A binder for this site on an Aspergillus BTB domain-containing protein faced a mixed chemical problem: covering greasy helices and loops while accommodating the charged side chains and exposed backbone around them. The starting design was a 72-residue minibinder that approached with two helices.

Target sequence: MAGNNKRTLDMPDENFTETLLPLYNGPYVTVRVGPGGREYKVSRPLLCKHSSYFRAMFESGFKESHEQAVTMHEIEGVVSERSFDMLIQWLYLGRLHFQSQGPEDSITVFIELARLADMCNIKGLEQLLADKIKATIVNAIPRCHQTYIGGDDAKIRHLTLEHIEWASMLMKGHPVRAIIAEASAGAFILMDDFKFAEELRGIANYTDDLLEELRQIIRGHMQEQSIISPYRLAYWRDDGL

Starting binder: MSRREERTEEYQDAYEYFHNLLEDFLENREESGDDDLSDFLQGRLFILERILKRLKELIEMAEEDEEEEERR

Co-folded model of the target and the binder:
Amino acid sequence: MAGNNKRTLDMPDENFTETLLPLYNGPYVTVRVGPGGREYKVSRPLLCKHSSYFRAMFESGFKESHEQAVTMHEIEGVVSERSFDMLIQWLYLGRLHFQSQGPEDSITVFIELARLADMCNIKGLEQLLADKIKATIVNAIPRCHQTYIGGDDAKIRHLTLEHIEWASMLMKGHPVRAIIAEASAGAFILMDDFKFAEELRGIANYTDDLLEELRQIIRGHMQEQSIISPYRLAYWRDDGL
Amino acid sequence: MSRREERTEEYQDAYEYFHNLLEDFLENREESGDDDLSDFLQGRLFILERILKRLKELIEMAEEDEEEEERR
């Protein structure tokens, strides 16, 4: 399978009109993000099919069920107009398109969406978001670093403290946590002044993920009789991600 | 057991894992002789030694944090 965003594009036309199209026909609910924020009129069957969080909210006996509306409070790094825009886009289109202000901002968006999807118990985004974070990192690596070992931190250049902290709040085994650790491993091994040394000391989930990545690096290469050179730990190949 | 003591034990478990791999690697090298020590084998040894160094640093910092916490 190529990924979790195939549900509308890969289905036969008969299955689409019988199974997916009715999910888009309503009835509709209103979701507001923040008390003065944007209102979204969204198909209830679509939300409830993909999210047990919204299903419990709109199909229970609670206020939101009676009013068919909810105001979601903003939560830094989780619930915002930006992350909700992306979530709704994915539910409706199976794709993610947005304008970012560079690689750092792109990674922020992908982690925020991952955390929102986790909060809403929406599956299917985990690997897609990890893949998009990896692609963002690879596309941001300058070509001159392909030949210069002093760029051992190239994979973490656009990672920030907040990326580490917020990704670490995802469930154990989440692919986004794994890709952050994968990006970090070379610099951790090779650099005496590792960029995220304080985060290793203070964020147990990040340390756990990094240690697992180290085990995977060694286990795979020892079985394949190949050597992990410091050179390869610093770079991913442009087309070999 | 405190959260910091659990982290220290996790670091020690990881250290033992990589240390045992290093020991196994060195035992196999000795049985094969020094002429089996190629650039491939040197790379593995270098990486394993760096990982062990980093884990020992983490263990020492975690133990220092535990000692400071107990003094409070």
């Amino acid at each position: 399978m190529a990924g979790n965003n195939k549900r509308t594009l890969d289905m036969p036309d008969e299955n689409f009109t019988e199974t997916l199209l009715p999910l888009y026909n309503g009835p509709y609910v209103t979701v507001r993000v923040g008390p003065g924020g944007r209102e979204y009129k969204v198909s209830r069957p679509l939300l409830c099919k993909h999210s047990s969080y919204f299903r419990a909210m709109f199909e229970s006996g609670f206020k939101e069920s009676h009013e068919q509306a909810v105001t979601m409070h903003e939560i830094e790094g989780v619930v915002s107009e930006r992350s909700f825009d992306m979530l709704i886009q994915w539910l409706y289109l199976g794709r993610l398109h947005f304008q970012s202000q560079g690689p750092e901002d792109s990674i922020t968006v992908f982690i925020e969406l991952a955390r929102l999807a986790d909060m809403c118990n929406i599956k299917g985004l985990e690997q897609l978001l990890a893949d998009k974070i990896k692609a963002t990192i690879v596309n941001a690596i300058p070509r001159c670093h392909q030949t210069y070992i002093g760029g051992d931190d190239a994979k973490i250049r656009h990672l920030t403290l907040e990326h580490i902290e917020w990704a670490s709040m995802l469930m154990k085994g989440h692919p986004v946590r794994a890709i952050i650790a994968e990006a970090s491993a070379g610099a951790f091994i090779l650099m005496d002044d590792f960029k995220f040394a304080e985060e290793l000391r203070g964020i147990a989930n990040y340390t756990d993920d990094l240690l697992e990545e180290l085990r995977q690096i060694i286990r795979g290469h020892m079985q394949e009789q190949s050597i992990i050179s410091p050179y390869r730990l610093a770079y991913w190949r442009d087309d070999g991600l | 057991m405190s959260r910091r003591e659990e982290r220290t034990e996790e670091y020690q478990d990881a250290y033992e894992y990589f240390h045992n791999l290093l020991e196994d690697f060195l035992e196999n090298r000795e049985e094969s002789g020094d002429d089996d020590l190629s650039d491939f084998l040197q790379g593995r040894l270098f990486i394993l030694e760096r990982i062990l160094k980093r884990l020992k640093e983490l263990i020492e910092m975690a133990e220092e944090d535990e000692e400071e916490e107990e003094r409070r």

All structures and binding outcomes here came from computation, and none was measured. Residues numbered up to 72 belong to the binder, and higher numbers to the target. Each candidate was built on, and compared with, the baseline, the best design so far.

## Candidate 1: both helices

F18Y, F40V, R50Y and L55I together were predicted to diminish binding. F18 had rested against L214, R215 and I218, and F40 against I227. R50 had formed a salt bridge with D192, which tyrosine cannot supply. The candidate could not be placed reliably, leaving its new contacts unknown.

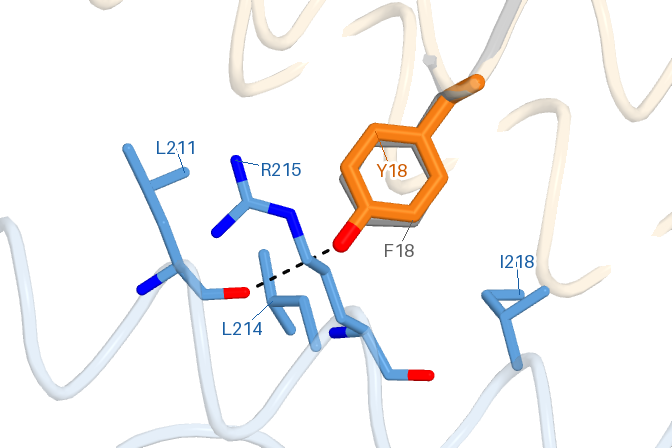
F18Y near target L211, L214, R215 and I218, with the old side chain gray, the new one orange and target residues blue. Each close-up shows one of several predicted models, with close polar atoms joined by dashes; a bond that most other predictions lack is treated as absent in the text.

## Candidate 2: charged and polar side chains

Y17A, D39F, R50L and D65A gave a predicted loss. They removed the groups behind Y17's hydrogen bond to R219 and the R50–D192 and D65–R201 salt bridges. Any of these might have mattered, but no dependable pose emerged.

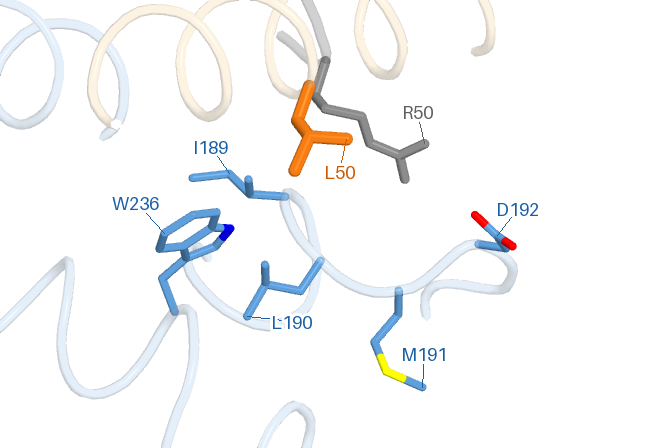
R50L beside target I189, L190, M191 and D192.

## Candidate 3: mid-helix positions

With I47G and K53H, predicted binding fell and the pose became uncertain. I47 had packed against I189 and L233, whereas K53 only grazed D192. Glycine offers no side chain and tends to destabilize helices, making it the likelier cause.

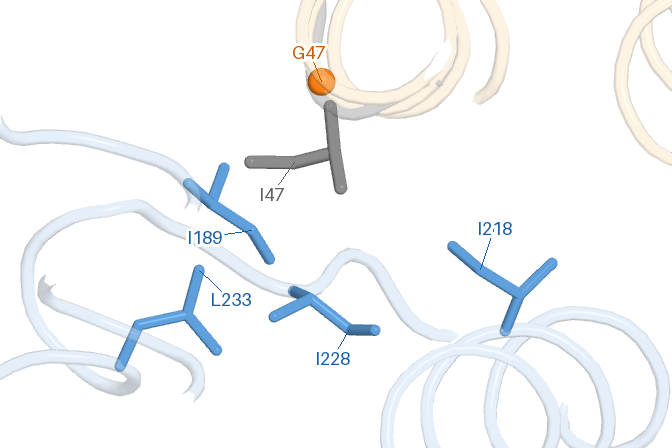
I47G, overlaid on the baseline pose, near target I189, I218 and L233.

## Candidate 4: two arginines and two other sites

Combining E10G, F46E, R50M and R54N brought a predicted loss, with no trustworthy placement. Both arginines had paired with D192 and hydrogen-bonded to nearby target backbone. Neutralizing them may have hurt, as may putting a charge where F46 had touched nonpolar L190 and P230.

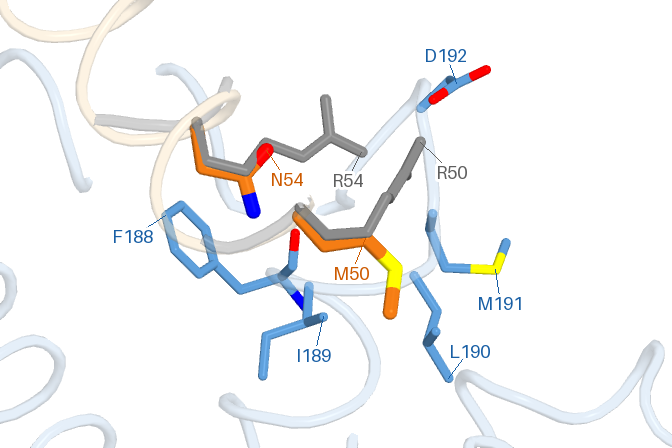
R54N and R50M, overlaid on the baseline pose, beside target F188 through D192.

## Candidate 5: larger side chains

A14M and R54W were predicted to diminish binding. A14 had sat against L211, and R54 against F188. Crowding or the missing positive charge could explain the result, though the structure was too uncertain to tell. The starting design remained the baseline.

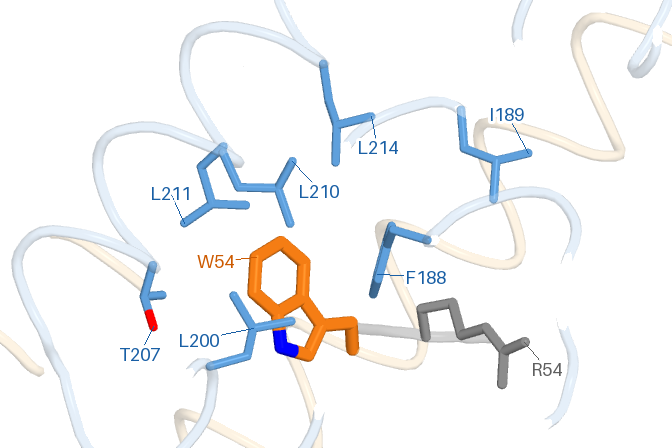
R54W near target F188, I189, L210 and L214.

## Candidate 6: a glutamate on the first helix

E10A alone was predicted to boost binding and became the baseline. E10 had lain close to the target's D208, another negative charge. Alanine merely brushed L211, so the benefit probably came from relieving repulsion with a residue that suits helices. Elsewhere, R44 gained packing and a hydrogen bond with H221.

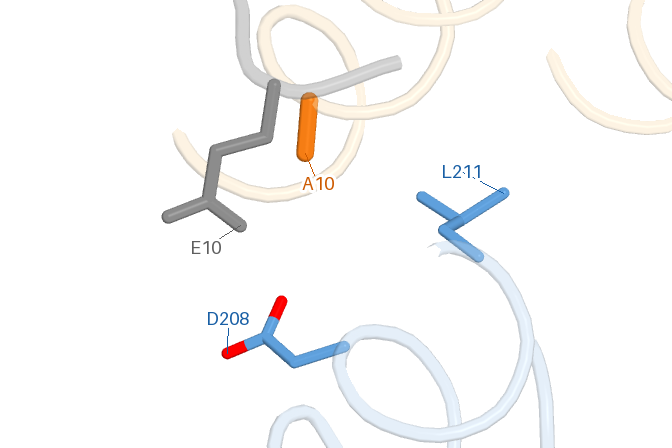
E10A beside target D208 and L211.

## Candidate 7: positions 18 and 54

F18D with R54Y produced a large predicted loss and no credible pose. Aspartate put a charge where phenylalanine had met greasy L214 and I218, while tyrosine gave up the salt bridge to D192. Their separate costs were unresolved.

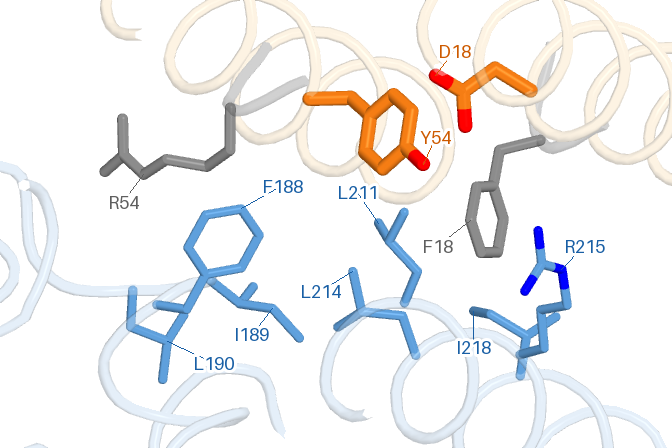
R54Y and F18D, overlaid on the baseline pose, near target F188, I189, L214 and I218.

## Candidate 8: aromatic replacements

Y11H and R50Y were predicted to diminish binding sharply. Y11 had packed on T207 and hydrogen-bonded to the L200 backbone, a reach that shorter histidine might not match. R50's links to D192 and the backbone of I189 and L190 were also at stake. The new arrangement stayed undetermined.

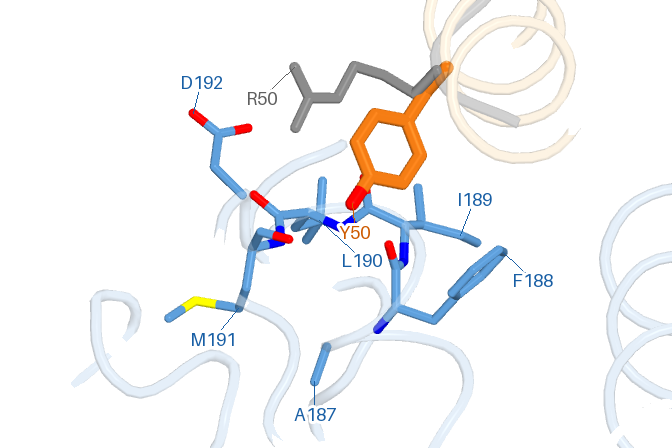
R50Y, overlaid on the baseline pose, beside target I189, L190 and D192.

## Candidate 9: smaller residues and a lysine

F18A, N28Q, F40D and R54K yielded a predicted gain, and all four were carried forward. The binder shifted. A18 retained only I218 of phenylalanine's partners, D40 retained only I227, and position 28 still made no steady contact.

K54 lost the D192 salt bridge but packed on F188 and I189 and kept a hydrogen bond to the M191 backbone. That bridge and both phenylalanines thus appeared dispensable in this combination. Less bulk may have let the helices resettle, but no single swap could be credited.

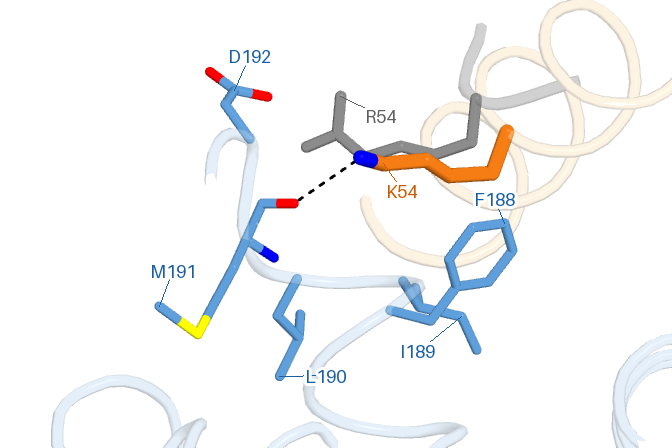
R54K beside target F188, I189, M191 and D192.

## Candidate 10: shorter polar side chains

R50N and E64D led to a predicted loss. N50 kept its packing and backbone hydrogen bond with I189 but lost L190 and D192. D64, one carbon shorter than glutamate, no longer paired with R201. New links from R3 to N205 and D208 apparently did not compensate.

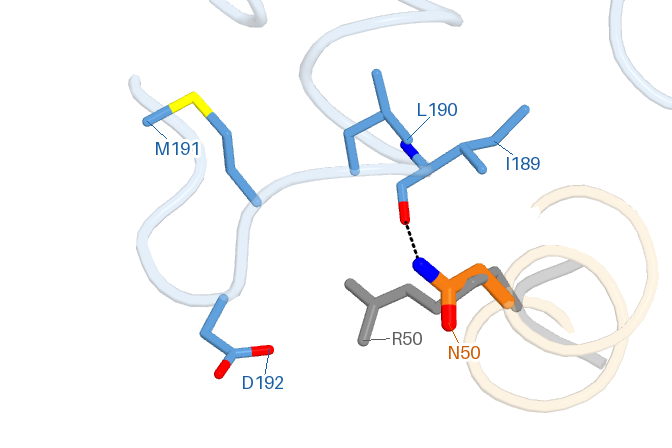
R50N beside target I189, L190 and D192.

## Candidate 11: nonpolar and aromatic swaps

Predicted binding dropped steeply with R7I, D40W, K54Y and L55I, and no pose was convincing. Isoleucine could not reproduce R7's salt bridge with D208. Large rings replaced D40 beside I227 and K54 beside F188, and branching changed at position 55, next to L214, so several explanations were possible.

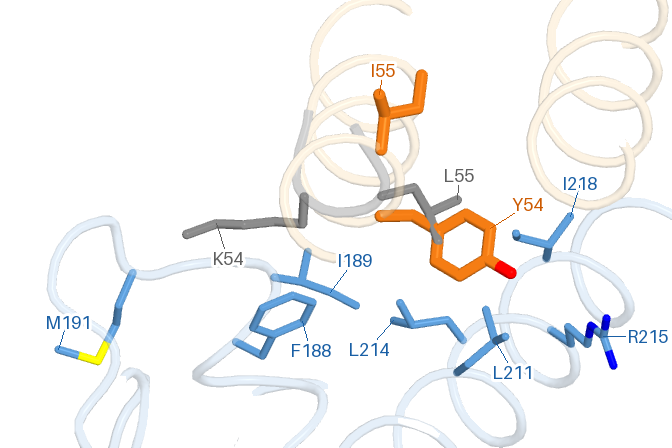
K54Y and L55I, overlaid on the baseline pose, near target F188, I189 and L214.

## Candidate 12: the packing face

For Y17R, L48Y, I51V and L55Y, the result was a large predicted loss. The original residues had packed against I189, L214, I218 and H221. Two tyrosines in place of leucines might have overfilled this surface, although the modelled placement was too doubtful to confirm it.

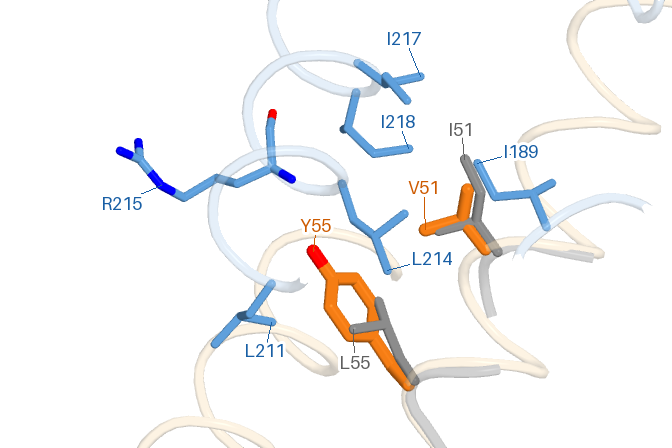
I51V and L55Y near target I189, L214, I217 and I218.

## Candidate 13: two isoleucines

I47H and I51V were predicted to boost binding greatly, forming the next baseline. I47 had touched P230 and L233. H47 packed on L190 and P230 and hydrogen-bonded to Y235, suggesting that a polar ring suited this spot. V51 kept I189 and I218 and added I217.

The pose shifted again, bringing Y11 against R215 and into a hydrogen bond with E212, but also placing R7 near the like-charged K172. I51V had appeared in the previous candidate too, so its value seemed to depend on the accompanying swaps.

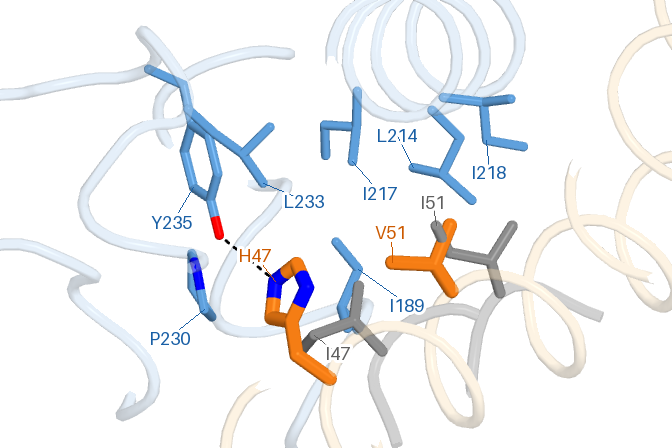
I47H and I51V near target I189, I217, I218, P230 and Y235.

## Candidate 14: facing a target loop

D40H and R44L caused a large predicted loss, leaving the binder's position unclear. D40 had only skimmed S229, but R44 had lain along I227, I228 and S229 and hydrogen-bonded to the I227 backbone. Leucine's side chain cannot make that bond, so R44L was the stronger suspect.

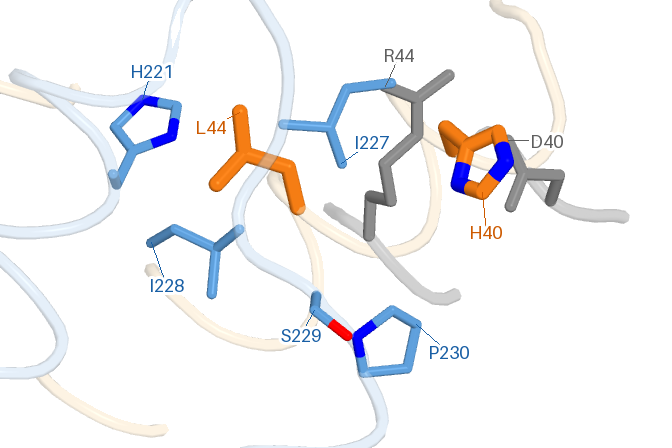
R44L and D40H near target I227, I228 and S229.

## Candidate 15: two first-helix positions

T8L and E23M delivered a predicted gain and were kept. Neither position touched the target steadily, before or after, so direct contacts did not explain it. Elsewhere, R4 gained a salt bridge with D208, and Y11 packed on E212.

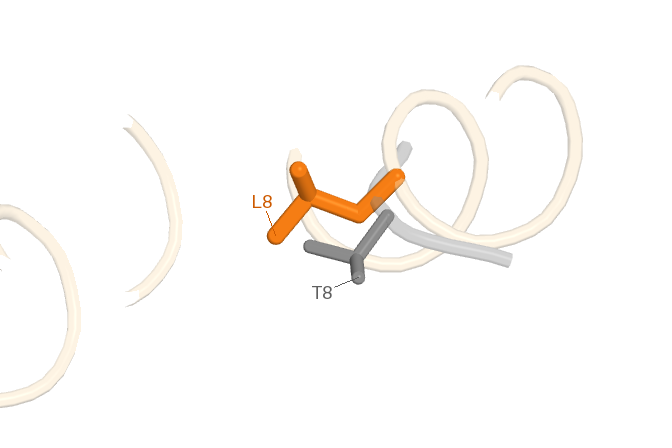
T8L, with no target residue close enough to be drawn.

## What the target asked of a binder

Candidate 15 was the best design, with a confidently modelled interface and far better predicted binding than the start. It carried T8L, E10A, F18A, E23M, N28Q, F40D, I47H, I51V and R54K.

Final binder: MSRREERLEAYQDAYEYAHNLLMDFLEQREESGDDDLSDDLQGRLFHLERVLKKLKELIEMAEEDEEEEERR

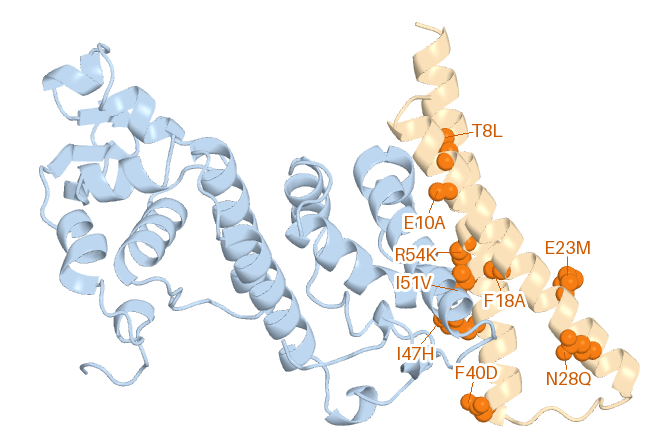
The final complex, with the target pale blue, the binder pale orange and side chains differing from the start as orange spheres.

The predictions favored small nonpolar residues at the center, with A14, A18 and V51 meeting the target's I218. Around them, L21, F25 and L48 covered I227, L55 met L214, and L58 met F188, L210 and L211.

At the edges, they favored side chains that both packed and hydrogen-bonded: Y11 with E212, R44 with the I227 backbone, H47 with Y235, and R50 with the I189 backbone, alongside its D192 salt bridge. Position 54 suited a long, flexible, positive side chain lying against F188 and I189.

They argued against a negative charge at position 10 near D208, the only lesson isolated by a single swap. Less directly, they discouraged replacing R44, R50 or L55, introducing glycine into the helices, and putting aromatic rings at position 54.